Reshaping a minibinder against a LysR substrate-binding domain

The target, a LysR substrate-binding domain-containing protein from Betaproteobacteria: MPETHVAWTLCETRSVLVASPDYLQRRGAPADPQALAGHDCLGYRRAGGVLSWRFEPAGGGAQVSVPTRGCFAANNSEALREAAIGGLGLAVLSDFTAQRALLDGLLVPVLPDWRPVGLFGDSLCAIRPYSPTVPKAVQVFVAWLREALKEGFPLPR

The starting design, a 66-residue minibinder: MKVAVKFEAENISSLKMSQEDAEKIAKVAFAEGKDEVKVLLAFPVEEATNDGYEYGYATLTVKKEN

The two are predicted to dock like this:
């Protein structure tokens, strides 16, 4: 059988579409997901593909998927965050990646009536392979993590 | 008998640990005969699928410095 792991859910997490205020001053804010076609969309580089972003309305409803374009790609979310702060375009980031930049005003939410979906899961977990006994140091570390993250990564608003 | 201790994290820039908390966790590891303790986090990656999750992983470490 495939491996079994023990997992501790630490918090919920969610995605947010962001851009710098400077980028939005230059390019205007998109009014809906279809408007992303006229924007620089910062994405992960994957072999052989156009990156599509998927959104659902904040109040619920049908998801929409839009192809994205941009001249910048990175291999991790912190690099995408820094490129977005530098005004290179729009990025979809997890809350734990974007939180500080949003709190400091370096990034602002874009398309706030739409929620990015399908790029990231909705939980942050601690994991380890199953064992009959979990070391006490791990138990104390996980207990610390649960307390430190009990409110997740609240975004400003 | 003073041992320097540090907390290291990747890909979760908002997560910080005070020196006091790092020392408390490290002391438990030391009592178990270890110089460190690691916890693996699974966090969302660029794409998730219906068969399961695609996760990025980060190792959080509290360890003796040196």
């Amino acid at each position: 059988m495939p491996e079994t792991h023990v997992a501790w859910t630490l918090c919920e997490t969610r995605s947010v579409l962001v851009a710098s205020p400077d980028y939005l001053q230059r390019r205007g804010a998109p009014a809906d997901p279809q408007a992303l076609a006229g924007h620089d969309c910062l994405g992960y580089r994957r072999a052989g593909g156009v990156l599509s972003w998927r959104f659902e309305p904040a109040g619920g409803g049908a998801q929409v998927s839009v192809p994205t374009r941009g001249c910048f790609a990175a291999n991790n979310s912190e690099a995408l965050r820094e490129a977005a702060i530098g005004g290179l375009g729009l990025a979809v980031l997890s809350d734990f990646t974007a939180q500080r930049a949003l709190l400091d005003g370096l990034l602002v939410p874009v398309l706030p009536d739409w929620r990015p979906v399908g790029l990231f899961g909705d939980s942050l977990c601690a994991i380890r392979p199953y064992s009959p006994t979990v070391p006490k140091a791990v138990q104390v570390f996980v207990a610390w993590l649960r307390e430190a993250l009990k409110e997740g990564f609240p975004l400003p608003r | 008998m003073k041992v320097a201790v540090k907390f290291e994290a990747e890909n979760i820039s908002s997560l910080k640990m005070s020196q006091e908390d790092a020392e408390k966790i490290a002391k438990v590891a030391f009592a178990e005969g270890k110089d460190e303790v690691k916890v693996l986090l699974a966090f969302p990656v660029e794409e998730a699928t219906n068969d399961g999750y695609e996760y990025g992983y980060a190792t959080l470490t509290v360890k003796k410095e040196n």

The binder's second strand pairs with the target's strand at Cys125 and Ile127. Beside it, the binder's helix and nearby side chains cover a hydrophobic target helix bearing Ala137, Val140, Phe141, Trp144 and Leu145, while its loops reach the target's Gln99 and Leu119.

All structures and binding effects here come from computational prediction, with no laboratory testing. Each trial mutates the parent sequence, the best binder so far, and is compared with it.

What does V39I/E46D do? The binder's strand residue Val39 rests on the target's Phe141 and Leu145, and its loop residue Glu46 shares a backbone hydrogen bond with target Leu119. Predicted affinity is about the same, so the parent stays. Ile39 also reaches the target's Ala126 and Val142, while Asp46 loses steady contact; gain and loss may cancel.

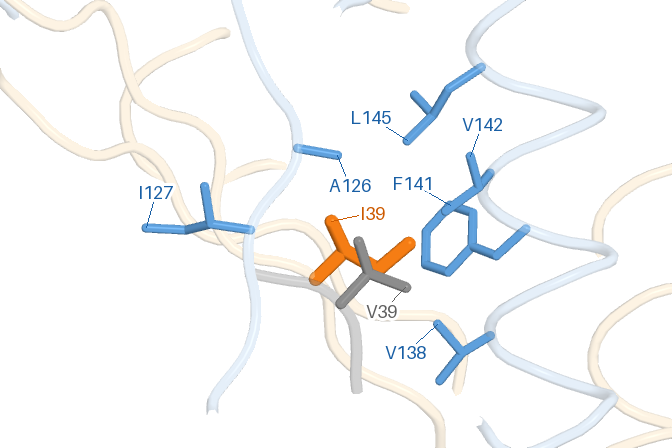
V39I beside the target's Ala126, Phe141, Val142 and Leu145, with the old side chain gray, the new one orange and target residues blue. Dashes in these pictures mark polar contacts in a single prediction; the discussion ignores those that don't recur across predictions.

How does V39N/L41S fare? Val39 lies against the target's Phe141 and Leu145, and Leu41, on the same binder strand, against target Ala126. The pair is predicted to impair binding and is dropped. Neither new residue keeps steady contact, and the binder shifts. Small polar side chains probably suit this greasy surface poorly.

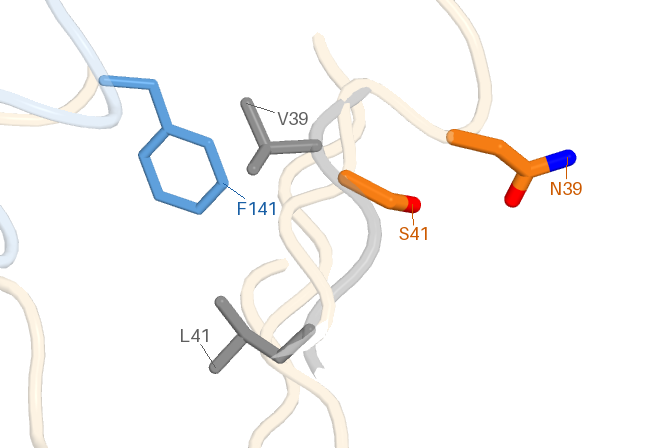
V39N/L41S near the target's Phe141, with the old binder laid onto the new pose.

What about I25F/E32H, in the binder's helix? Ile25 touches the target's Phe141 and Trp144; Glu32 lies against target Pro135 and Lys136 and hydrogen-bonds to the backbone of Lys136 and Ala137. This variant is predicted to bind far worse and is discarded. Phe25 trades Trp144 for the target's Ala137 and Val140, and His32 makes no lasting contact. The ring at 25 may be too bulky, though either mutation could be responsible.

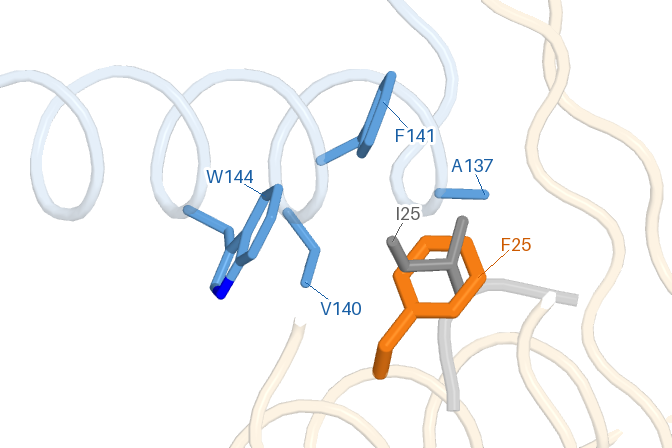
I25F among the target's Ala137, Val140, Phe141 and Trp144.

What follows from V28A/E46K? The binder's helical Val28 touches the target's Lys136, Ala137 and Val140, and Glu46 bonds to target Leu119. Predicted binding hardly moves, and the parent stands. Ala28 gives up Val140, which binder Ile25 picks up. Lys46 retains the backbone bond, which needs no particular side-chain charge.

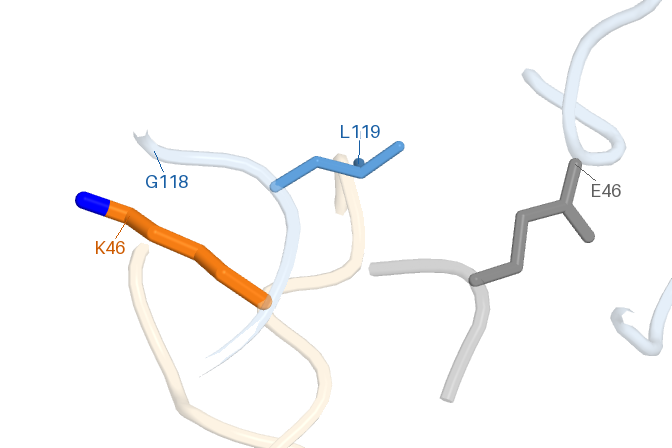
E46K by the target's Gly118 and Leu119, with the old binder laid onto the new pose.

What is the effect of F43Y/V45L? The binder's strand residue Phe43 sits on the target's Phe96 and Leu124, while Val45, in the following loop, grazes target Leu119 and Phe120. The calculation has no clear preference, so neither is kept. Tyr43 preserves the ring's contacts, and Leu45 meets the target's Tyr44 and Phe120 without evident benefit.

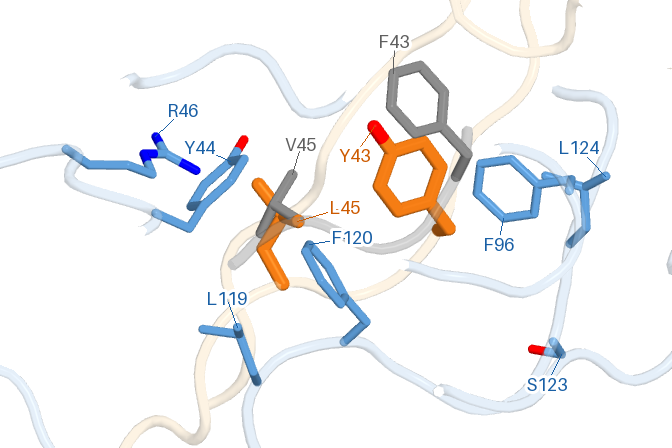
F43Y/V45L with the target's Tyr44, Phe96, Phe120 and Leu124.

How does I25L/E32Y compare? Again, Ile25 covers the target's Phe141 and Trp144, and Glu32 caps the start of that target helix. Predicted affinity is essentially level, leaving the parent in place. Leu25 touches the target's Val140 and Phe141, and Tyr32 finds no steady partner. Losing the glutamate's hydrogen bonds therefore seems insufficient to explain the I25F/E32H result.

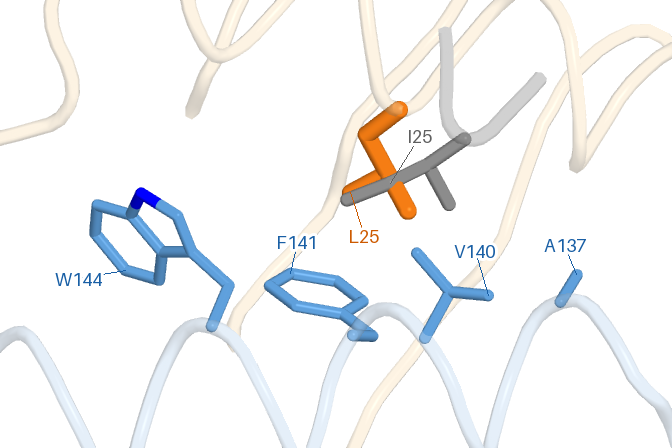
I25L facing the target's Ala137, Val140, Phe141 and Trp144.

What happens with F7L/E32L? Phe7, on the binder's first strand, leans on the target's Phe141, and Glu32 meets target Pro135, Lys136 and Ala137. The calculation strongly disfavors the pair, which is set aside. No reliable binding arrangement emerges, so new contacts cannot be read. Since tyrosine was tolerated at 32, the lost ring at 7 is a plausible but unproven cause.

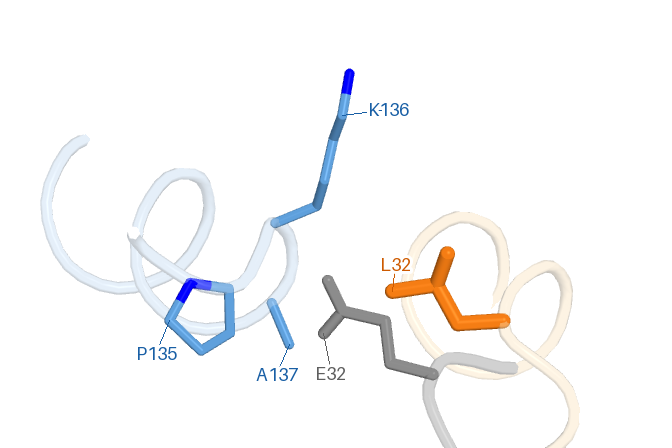
E32L with the target's Pro135, Lys136 and Ala137.

And I25L/K38E? Ile25 contacts the target's Phe141 and Trp144, while the binder's strand residue Lys38 only brushes target Val138. The variant is predicted to bind about as well as the parent, which remains. Leu25 settles on the target's Ala137, Val140 and Phe141, and Glu38 has no stable contact. Leucine again appears an adequate substitute.

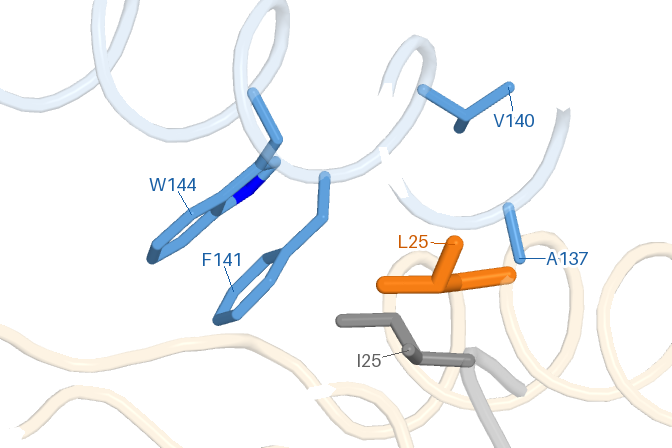
I25L against the target's Ala137, Val140 and Phe141, with Trp144 nearby.

What comes of E47D/T49D, in a binder loop? Glu47 skims the target's Arg46, and Thr49 has no regular partner. The pair is predicted to improve binding and joins the parent sequence. Both aspartates make only glancing contact, but salt bridges appear from binder Glu46 to target Arg54 and from binder Glu54 to target Arg46. A more acidic loop may suit this arginine-rich patch.

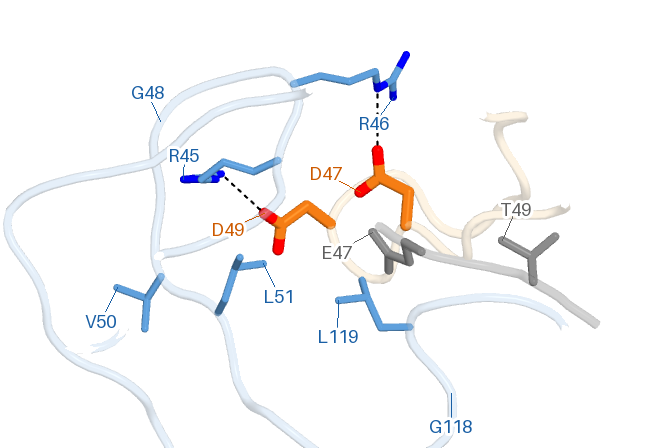
E47D/T49D near the target's Arg45, Arg46 and Gly48.

What does M17N/L40E change? The binder's loop residue Met17 lies on the target's Phe141 and Trp144; Leu40 touches target Ile127 and pairs with its backbone. Predicted affinity is lower, and the pair is not retained. Glu40 keeps both interactions, whereas Asn17 only grazes Trp144. Reduced hydrophobic cover is a likely reason, although a charge beside Ile127 could also contribute.

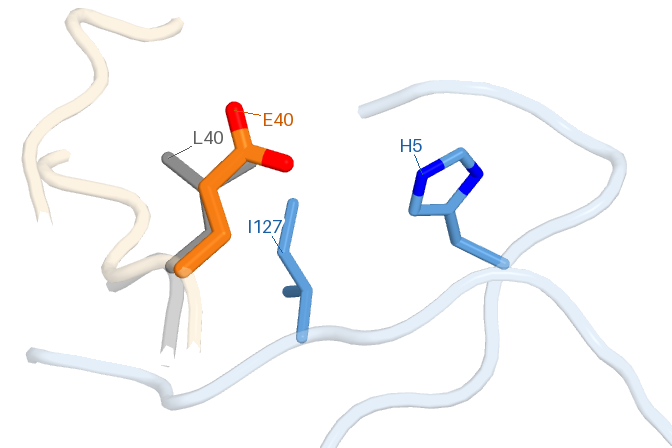
L40E next to the target's His5 and Ile127.

Where does F43Q/L60M lead? Phe43 now touches the target's Phe96, Phe120 and Leu124, and Leu60, on the binder's third strand, touches target Phe141 and Leu145. Predicted binding is little changed, so the parent holds. Gln43 stays against both phenylalanines and hydrogen-bonds to the target's Thr13 and Ser94, while Met60 loses Leu145. The polar bonds may offset lost packing.

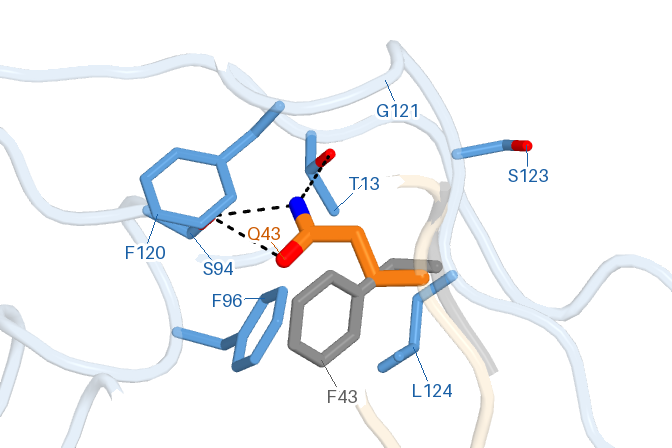
F43Q among the target's Thr13, Ser94, Phe96 and Phe120.

How does V39I/E54D turn out? Val39 sits on the target's Phe141 and Leu145, and Glu54, on the binder's third strand, forms a salt bridge with target Arg46. The calculation rates it about equal, and the parent is unchanged. Ile39 adds the target's Val138 and Asp54 keeps the bridge, so these conservative swaps seem to preserve the chemistry.

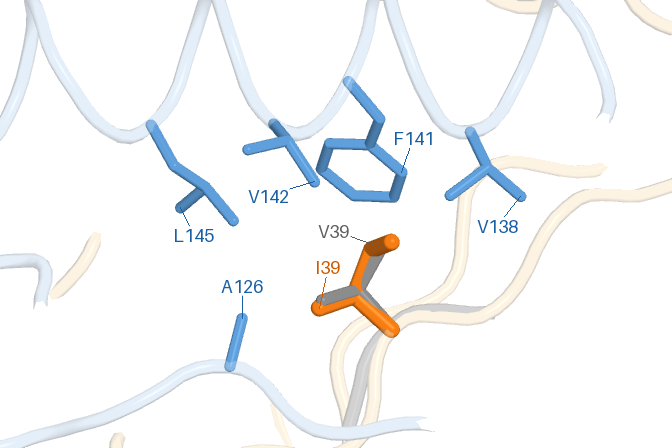
V39I beside the target's Val138, Phe141 and Leu145.

What about E46D/D49V? The binder's Glu46 bridges to the target's Arg54, touches Gly118 and bonds to Leu119's backbone; Asp49 brushes target Gly48. Predicted affinity stays similar, and neither mutation is adopted. Asp46 holds Leu119 but loses the salt bridge, and Val49 skims the target's Arg45. Neither that bridge nor the charge at 49 looks essential.

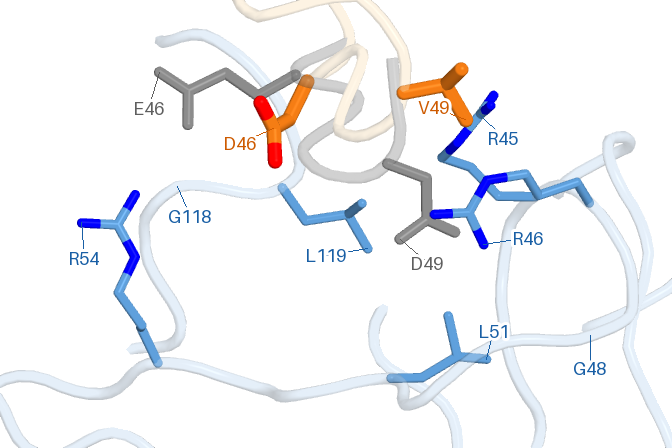
E46D/D49V near the target's Arg45, Arg54 and Leu119.

What results from P44R/E46D? Pro44, on the binder's second strand, rests on the target's Gly121 with a backbone hydrogen bond, and Glu46 engages target Arg54, Gly118 and Leu119. The calculation favors this pair, which is carried forward. Both backbone bonds persist, binder Tyr53 gains the target's Met1, and the bridges to target Arg54 and Arg46 vanish. Earlier neutral trials containing E46D hint that Arg44 matters, but the contacts do not explain the gain.

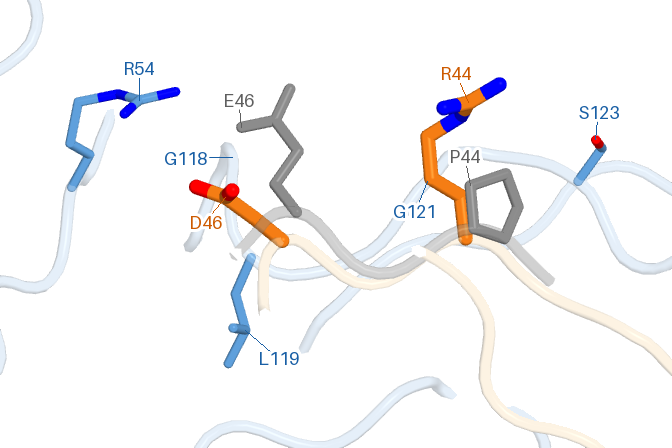
P44R/E46D with the target's Arg54, Leu119 and Gly121.

How does A42L/V45I perform? The binder's Ala42 pairs with the backbone of target Cys125 and touches Ile127, while Val45 lies on the target's Tyr44 and Phe120. Predicted affinity is much lower, so both are dropped. The new residues keep those contacts, but binder Tyr55 loses Ile127. Leu42 may crowd it, though the contacts explain little of so large a fall.

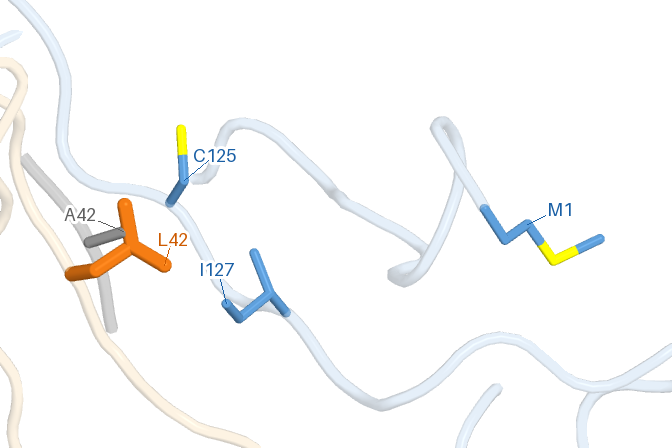
A42L beside the target's Met1, Cys125 and Ile127.

What does M17I/F43H do? Met17 covers the target's Phe141 and Trp144, and Phe43 its Phe96, Phe120 and Leu124. This variant is predicted to bind better and becomes the parent sequence. Ile17 keeps Trp144, His43 keeps Phe96 and Phe120, and the binder's Asn11 and Ser13 gain contacts with target Thr97 and Phe96, respectively. That loop's closer fit may help, but neither mutation can be credited alone.

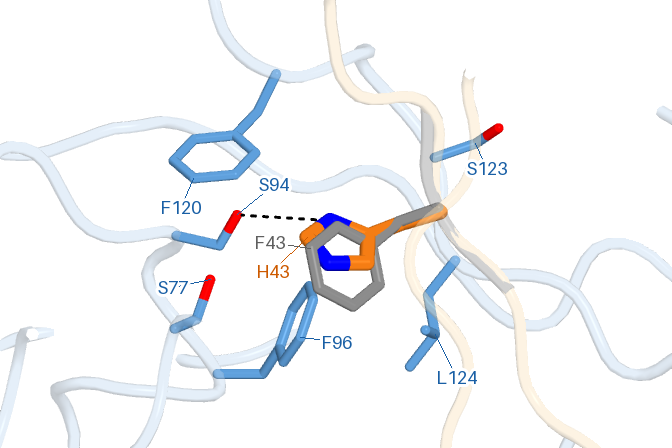
F43H among the target's Ser94, Phe96, Phe120 and Leu124.

The best design carries M17I/F43H/P44R/E46D/E47D/T49D and is predicted to bind far better than the start, with a confidently modelled interface: MKVAVKFEAENISSLKISQEDAEKIAKVAFAEGKDEVKVLLAHRVDDADNDGYEYGYATLTVKKEN

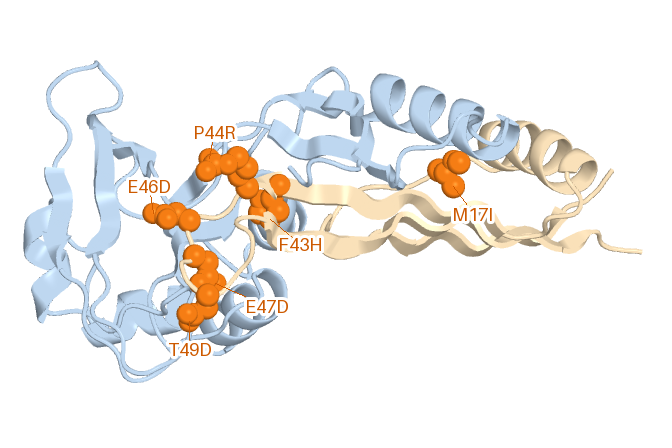
The final complex, with the target pale blue, the binder pale orange and side chains that differ from the start as orange spheres.

What does this target want from a binder? The predictions favor hydrophobic cover around the target's Phe141 and Trp144, with phenylalanine at binder position 7 and aliphatic side chains at 17, 25 and 39. They favor retaining the backbone pairing from binder positions 40 and 42 to target Ile127 and Cys125, with leucine at 41 and small alanine at 42. Binder position 43 accepts rings or glutamine against target Phe96, and the binder's Asn11, Ser13 and Ser14 supply hydrogen bonds nearby. Arginine at 44 and aspartates at 46, 47 and 49 accompany predicted gains, though no individual salt bridge appears necessary.

The predictions argue against small polar residues at binder positions 17, 39 and 41, added bulk at 25 or 42, and loss of the ring at 7. Each warning comes from paired mutations, so the partners, including those at 32, 40 and 45, may share responsibility.